# Designing an antibody Fv against a Nocardia protein

The target was the molybdopterin converting factor small subunit from Nocardia.

Target sequence: MTVRFVLPPSWPTLVGADLSELSTQATTIGQALTWLVDQHPIFGERIFDGERLAPWTIVCLNNTHILDLDTPIPAGDHELQIIPALVGG

Starting Fv, numbered sequentially along each chain: VH: EVQLVQSGAEVKKPGESLRISCKGSGYFDDWDNTEWVRQMPGKGLEWMGDIDEDDSETTYSPSFQGHVTISADKSISTAYLQWSSLKASDTAMYYCARGMGELRQGLHYWGQGTLVTVSS VL: DIVMTQTPLSLPVTPGEPASISCKSSQSLFDSELGLNLLTWYLQKPGQSPQLLIYWDYILESGVPDRFSGSGSGTDFTLKISRVEAEDVGVYYCQNSLEDTLTFGQGTKLEIK

Predicted structure:
Amino acid sequence: MTVRFVLPPSWPTLVGADLSELSTQATTIGQALTWLVDQHPIFGERIFDGERLAPWTIVCLNNTHILDLDTPIPAGDHELQIIPALVGG
Amino acid sequence: EVQLVQSGAEVKKPGESLRISCKGSGYFDDWDNTEWVRQMPGKGLEWMGDIDEDDSETTYSPSFQGHVTISADKSISTAYLQWSSLKASDTAMYYCARGMGELRQGLHYWGQGTLVTVSS
Amino acid sequence: DIVMTQTPLSLPVTPGEPASISCKSSQSLFDSELGLNLLTWYLQKPGQSPQLLIYWDYILESGVPDRFSGSGSGTDFTLKISRVEAEDVGVYYCQNSLEDTLTFGQGTKLEIK
């Protein structure tokens, strides 16, 4: 199960790196997100609130909003989109 | 888990007053408004207005300005929709709804609706 | 206020076939700060409260089947169902989520013919 990350446009600036080709092998959403945070620990507080998905960040498998880290990733290639939930006025 | 529970159906006569309620439970972001939506029999959804329960700031659709009053009691997590003098044309289903904070994702949570029937 | 115009108003479909619903706004719903179109789709099944299906133009709410999709550009938005099923029957509404006045489209009634 190959998962390609689609990250908020501001995140590459935070780490000063090109993040357009980040991908990993994962069987659950939580596994994929843990891998991403292991690569870039600064994203941890944006993605996780303790052991759970942070309420200020939307995680989508392909175009479907995911609520649960234990959600299995099916066979094939997928996108994991991370969208900031904070909407400035 | 977030739930919105509305008061029961009402049968009224023209000229009577009425207040219906929408009680929320579960965790709410204090930045969310409670929205009121009318659906006349066989018709579509019409946004009526909203209230910020924290400061009681209200916004009304121009079509409903002066016709209804929206209020809230934060201490019991309840919003209200009120008429001082009902008309037969107020016969409709009324929904309360809320979004998720400042996400501008639309209305995730809906009450079950309150049917108001106004007839002589 | 932003006017939301849906077409068609009535959509009879055969089960297993695709369906497409158009929604046009009188002003762009694009938010440049977010880089997103702030357009929401709802389904109201017979006898039920409305339920949110799609937000920000293309993101499916959790639990919505992936046969639903949304797309759009500025003022023109489309909801598609790749293969209509019986439980998809109801009235579909688009809504402006850009402004504080949350205007709805007129609704599109999807029926099995």

All structures and binding effects described here were predicted by computer rather than measured.

## Light Y58H + L60P

The starting design, the first baseline, had no reliable pose on the target, so the CDR-L2 residues Y58 and L60 had no assignable contacts. Replacing them with histidine and proline gave a poorer predicted binder. It also lacked a pose, leaving no contacts to explain the result.

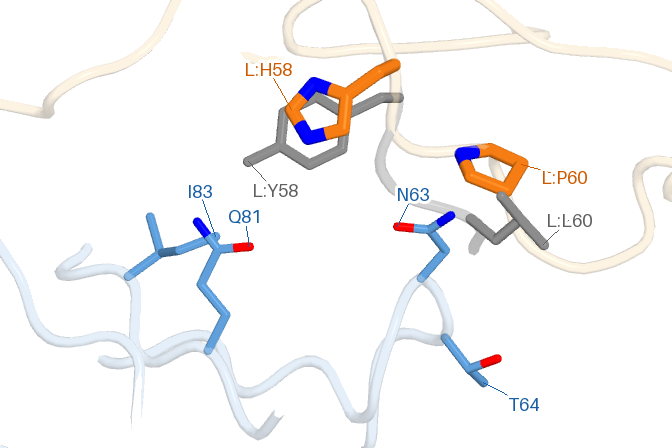
Light Y58H + L60P near target N63, T64, Q81 and I83, with old side chains gray, new ones orange and target residues blue. In every panel, a dashed line is a polar contact in that particular model; the text goes by what most predictions agree on, which may be fewer bonds.

## Light L34M + I59L

These conservative substitutions exchanged hydrophobic residues in CDR-L1 and CDR-L2, neither with a known partner. The mutant came out behind in the prediction, and its placement remained uncertain.

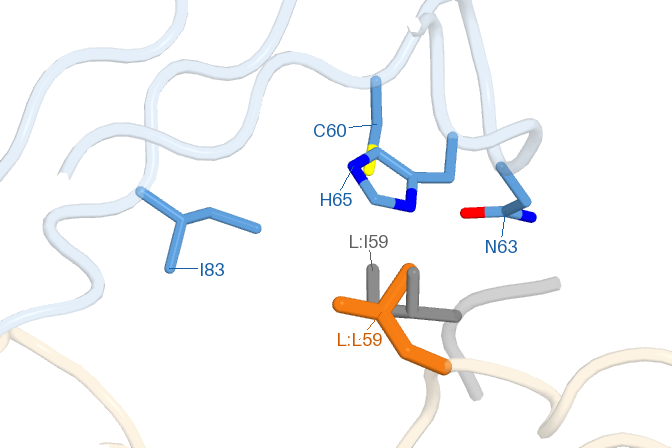
Light I59L near target C60, N63, H65 and I83.

## Light Y58E + S62W

With CDR-L2 contacts still undefined, an acid replaced the tyrosine and a bulky ring replaced the serine. This pair was predicted to bind worse, again with no dependable pose to show why.

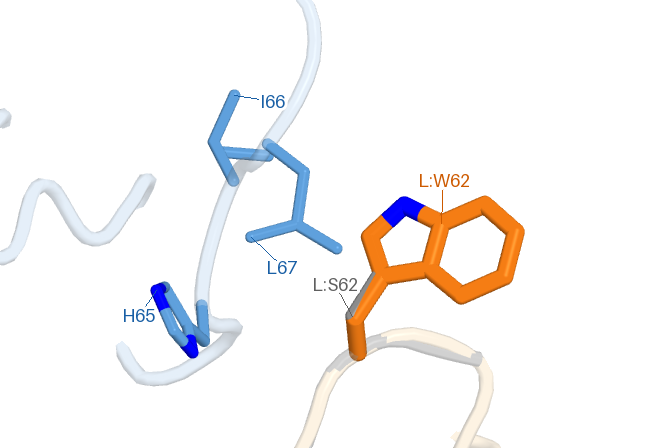
Light S62W near target H65, I66 and L67.

## Heavy L103E + light Y58D

Both substitutions added negative charge, in CDR-H3 and CDR-L2, where no contacts had been established. The prediction put the mutant behind. No clear interface emerged, and the starting design remained the baseline.

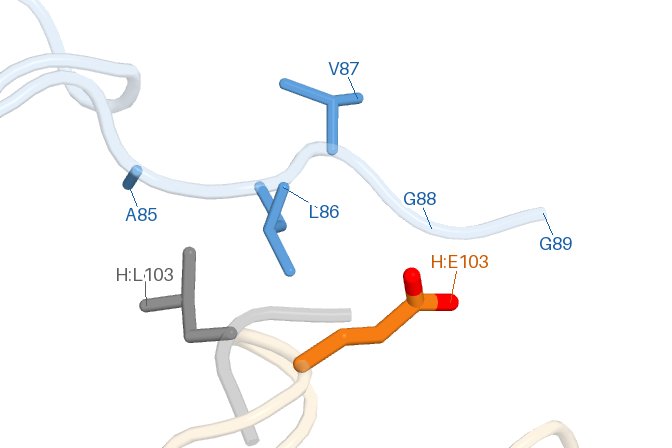
Heavy L103E near target A85, L86, V87, G88 and G89.

## Light E33D + Y58W + L60R + E61F

This mutant shortened an acid in CDR-L1 and gave CDR-L2 a larger ring, an arginine and a phenylalanine. None of the old residues had identifiable partners.

It was a better predicted binder and became the baseline, now with a credible pose. Light W58 packed against target N63, Q81 and I83. Light R60 formed backbone-to-backbone hydrogen bonds with target N63 and H65, and also hydrogen-bonded to target T64 and the backbone of N62. Light F61 only grazed the target, and light D33 made no lasting contact. A broad ring beside paired backbones plausibly anchored the loop, although no substitution was tested alone.

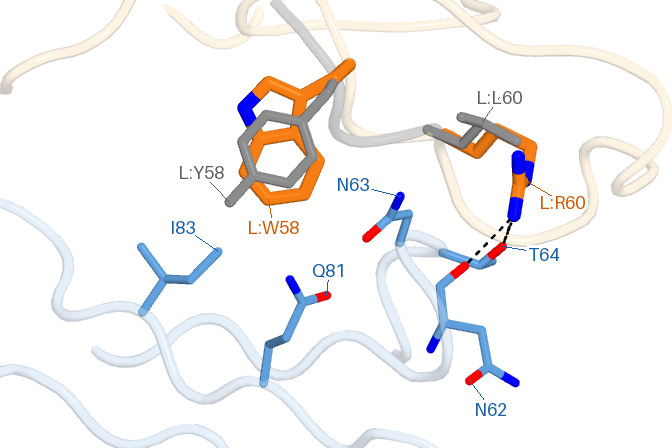
Light Y58W + L60R with target N62, N63, T64, Q81 and I83.

## Heavy N33I + L103I + light L36D + W58Y

Heavy L103 rested on target A85, and light W58 on target N63, Q81 and I83. Heavy N33 and light L36 had no steady partners.

The combination was predicted to be severely damaging, and the pose became unreliable. Tyrosine may have covered less of the tryptophan's patch, but the other substitutions could also have been responsible.

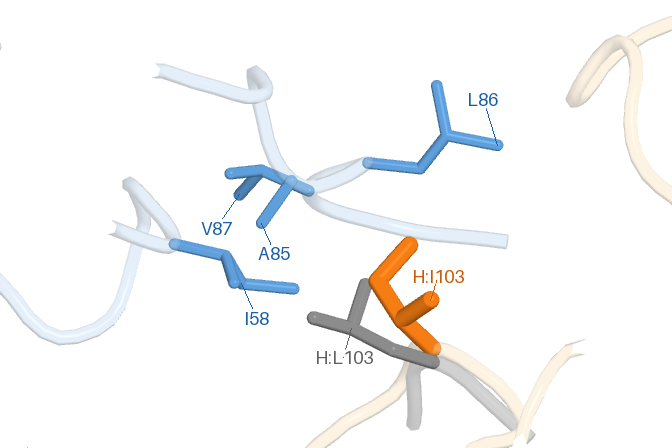
Heavy L103I, overlaid on the earlier design's pose, near target I58, A85, L86 and V87.

## Light L34Q + Y55R + R60Y + S62T

All the replaced residues touched the target. Light L34 lay against target L86, light framework residue Y55 hydrogen-bonded to target H65, light R60 bound along target N62 to H65, and light S62 met target L67.

This mutant was predicted to bind far worse and had no trustworthy pose. With so many contacts disturbed together, the cause could not be singled out.

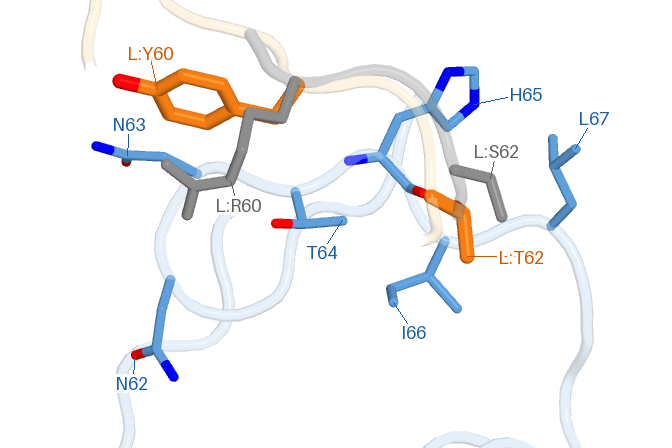
Light R60Y + S62T, overlaid on the earlier design's pose, near target N62 to L67.

## Heavy F28T + E102Y

Heavy F28, in CDR-H1, had no stable contact, while heavy E102, in CDR-H3, just brushed target G88.

The pair came out ahead in the prediction and was carried forward. Heavy Y102 packed on target P55 and V87, heavy L103 gained a backbone hydrogen bond with target L86, and heavy T28 stayed out of contact. Removing a charge beside nonpolar residues may have helped, as may the added packing, though F28T could have contributed indirectly.

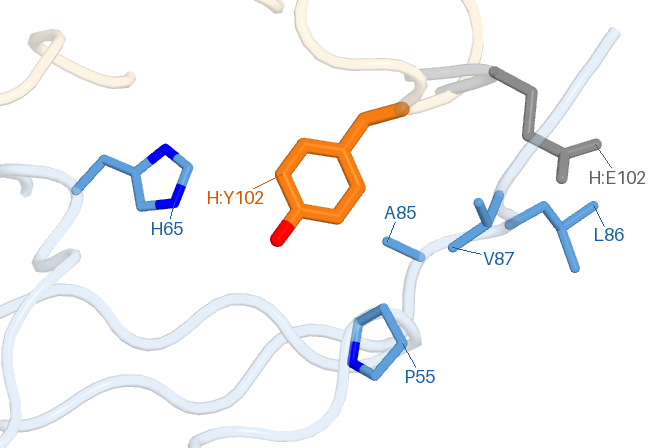
Heavy E102Y, with the old binder overlaid on the new pose, near target P55, H65, A85, L86 and V87.

## Light R60T + S62G

Light R60 hydrogen-bonded along target N62 to H65, and light S62 lay on target L67.

The smaller residues made a much poorer predicted binder with no settled pose. Backbone hydrogen bonds need no particular side chain, but they do need the right loop shape. A β-branched threonine or a flexible glycine may have altered that shape.

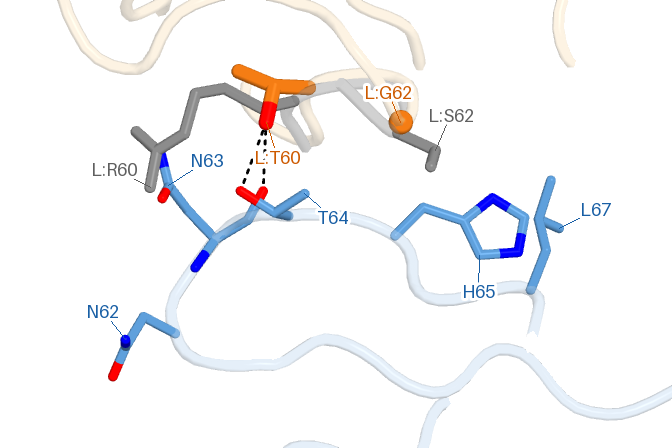
Light R60T + S62G near target N62, N63, T64, H65 and L67.

## Heavy W31H + light Y55S

Heavy W31 packed on target G88, while light Y55 both packed against and hydrogen-bonded to target H65.

Shrinking both was predicted to be advantageous, giving a new baseline. Neither new residue kept a steady contact, but the pose shifted. Heavy Q105 now hydrogen-bonded to target H65, heavy Y102 reached target L67 while leaving V87, and light L34 met target A85. Heavy L103 lost its hold on target L86. Removing bulk may have let the Fv settle into a more favorable position.

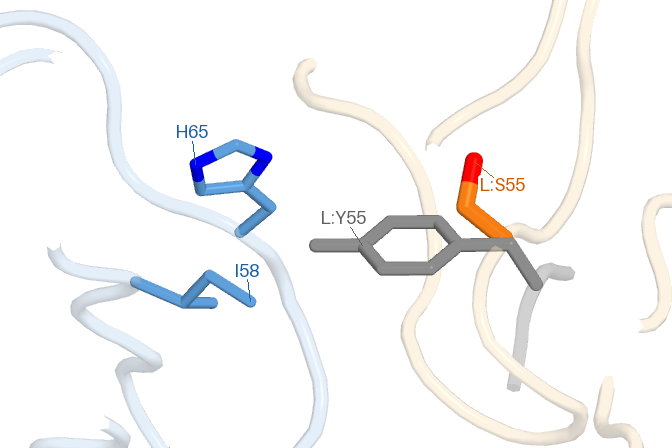
Light Y55S with target I58 and H65.

## Heavy Q105S + light I59L

Heavy Q105 supplied a hydrogen bond to target H65, and light I59 packed on target C60 and H65.

The mutant fell behind in the prediction. Serine, probably too short to reach, lost the bond, while leucine kept the isoleucine's partners. The pose also moved, gaining some contacts but separating heavy Y102 from target L67, light W56 from target H65 and light L34 from target A85. Either the missing bond or the altered packing could explain the decline.

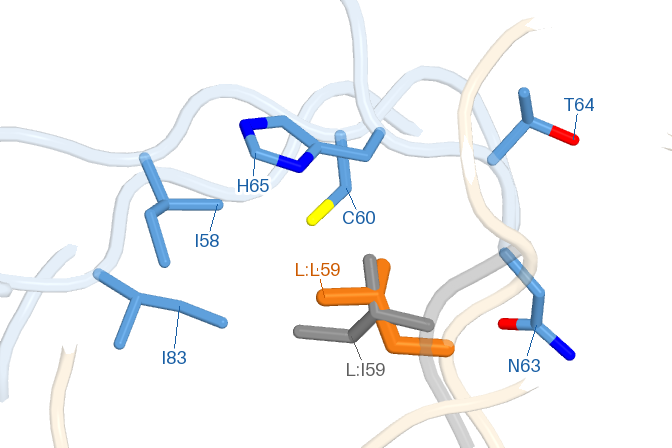
Light I59L with target I58, C60, N63, H65 and I83.

## Heavy L103I + light G35E

Neither heavy L103 nor light G35, in CDR-L1, touched the target consistently in this baseline.

The mutant was predicted to bind far better and replaced the baseline. Heavy I103 packed on target A85, and heavy Y102 added target I58. Isoleucine branches close to the backbone, which may suit this spot. Light E35 made no steady contact, but replacing glycine could have stiffened its loop. L103I had earlier appeared in a much poorer predicted binder, so a group's result need not describe each member.

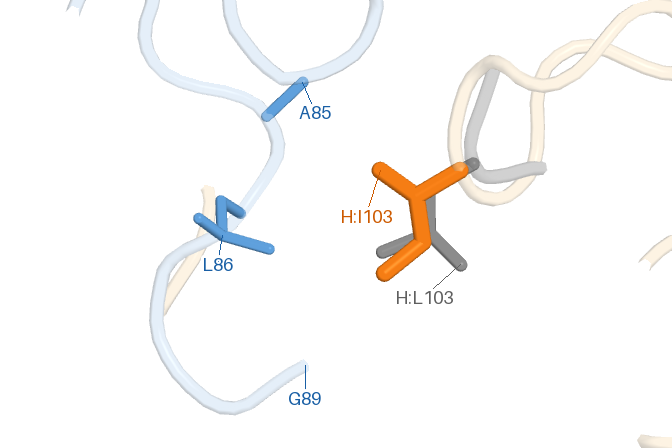
Heavy L103I near target A85, L86 and G89.

## Heavy Y102L + light W58Y + I59K + R60N

Heavy Y102 covered target P55, I58, H65 and L67. In the light chain, W58 met target N63 and I83, I59 met target C60 and H65, and R60 hydrogen-bonded along target N63 to H65.

The prediction placed this mutant far behind, without a reliable pose. Disruption of CDR-L2 was a likely cause, since it lost its large ring and arginine and gained a charge at a packed position.

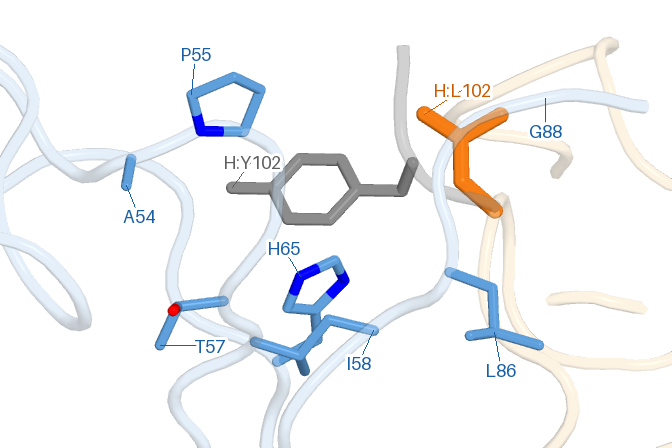
Heavy Y102L near target P55, I58, H65 and L86.

## Heavy Y102G + light L36Q

This mutant removed the heavy Y102 ring from target P55, I58, H65 and L67, and replaced light L36, which only skimmed target I58 and I83.

The pair was predicted to be tolerated, with about the same binding, and the baseline was kept. Heavy G102 had no steady contact, and light Q36 grazed target I83. Heavy Q105 lost its hydrogen bond to target H65 but packed on target I58, while heavy I103 and light L34 reached target L86. These gains may have offset the losses. Despite its broad contacts, the tyrosine appeared dispensable here.

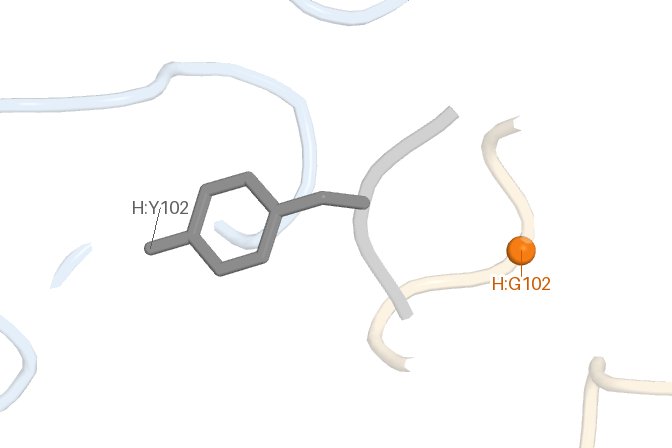
Heavy Y102G, with the old binder overlaid on the new pose and no target residue close enough to draw.

## Heavy G101E + light S55Y

Heavy G101 lightly touched target P55, and light S55 had no regular partner.

Adding the acid and restoring the tyrosine was predicted to be strongly damaging. Heavy E101 formed a backbone hydrogen bond with target G88, and light Y55 packed on target I58 and H65, hydrogen-bonding to the latter. However, heavy M100 and Y102 left target L67, and heavy I103 left target A85. The larger side chains probably gained their contacts by displacing CDR-H3.

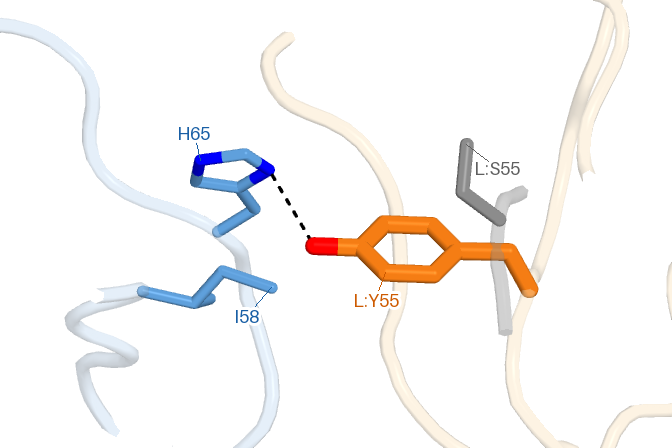
Light S55Y with target I58 and H65.

## What the predictions favor

The best design was the baseline established by heavy L103I + light G35E, a far better predicted binder than the start. It carried heavy F28T + W31H + E102Y + L103I and light E33D + G35E + Y55S + Y58W + L60R + E61F.

Final Fv: VH: EVQLVQSGAEVKKPGESLRISCKGSGYTDDHDNTEWVRQMPGKGLEWMGDIDEDDSETTYSPSFQGHVTISADKSISTAYLQWSSLKASDTAMYYCARGMGYIRQGLHYWGQGTLVTVSS VL: DIVMTQTPLSLPVTPGEPASISCKSSQSLFDSDLELNLLTWYLQKPGQSPQLLISWDWIRFSGVPDRFSGSGSGTDFTLKISRVEAEDVGVYYCQNSLEDTLTFGQGTKLEIK

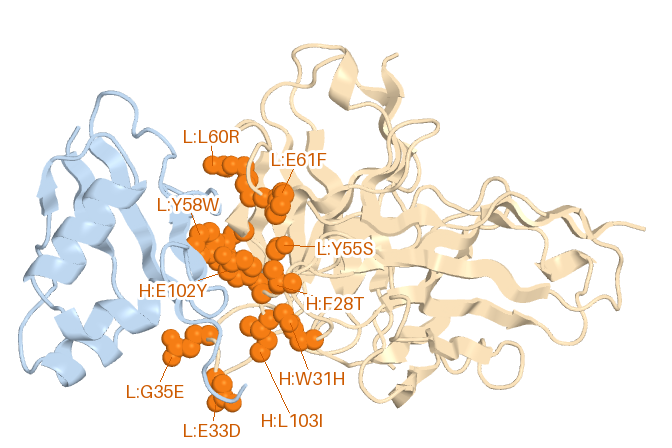
The final complex, with the target pale blue, the binder pale orange and side chains that differ from the start as orange spheres.

The predictions favored a CDR-L2 whose backbone paired with target N63 and H65. They favored tryptophan at light 58 against target N63 and I83, a hydrophobic residue at light 59 against target C60 and H65, and arginine at light 60, which hydrogen-bonded to target T64. Light W56 covered target I58 and H65, while light F61 and S62 joined heavy M100 on target L67.

Target A85 was best served by nonpolar side chains, heavy I103 and light L34. Heavy Y102 added packing and heavy Q105 a hydrogen bond to target H65, although both interactions could be traded for others.

The predictions argued against replacing light W58 or R60, since every mutant that did so lost its pose, and against adding bulk at light 55 and heavy 101 together. These preferences all came from combined substitutions, so the share of each residue remained uncertain.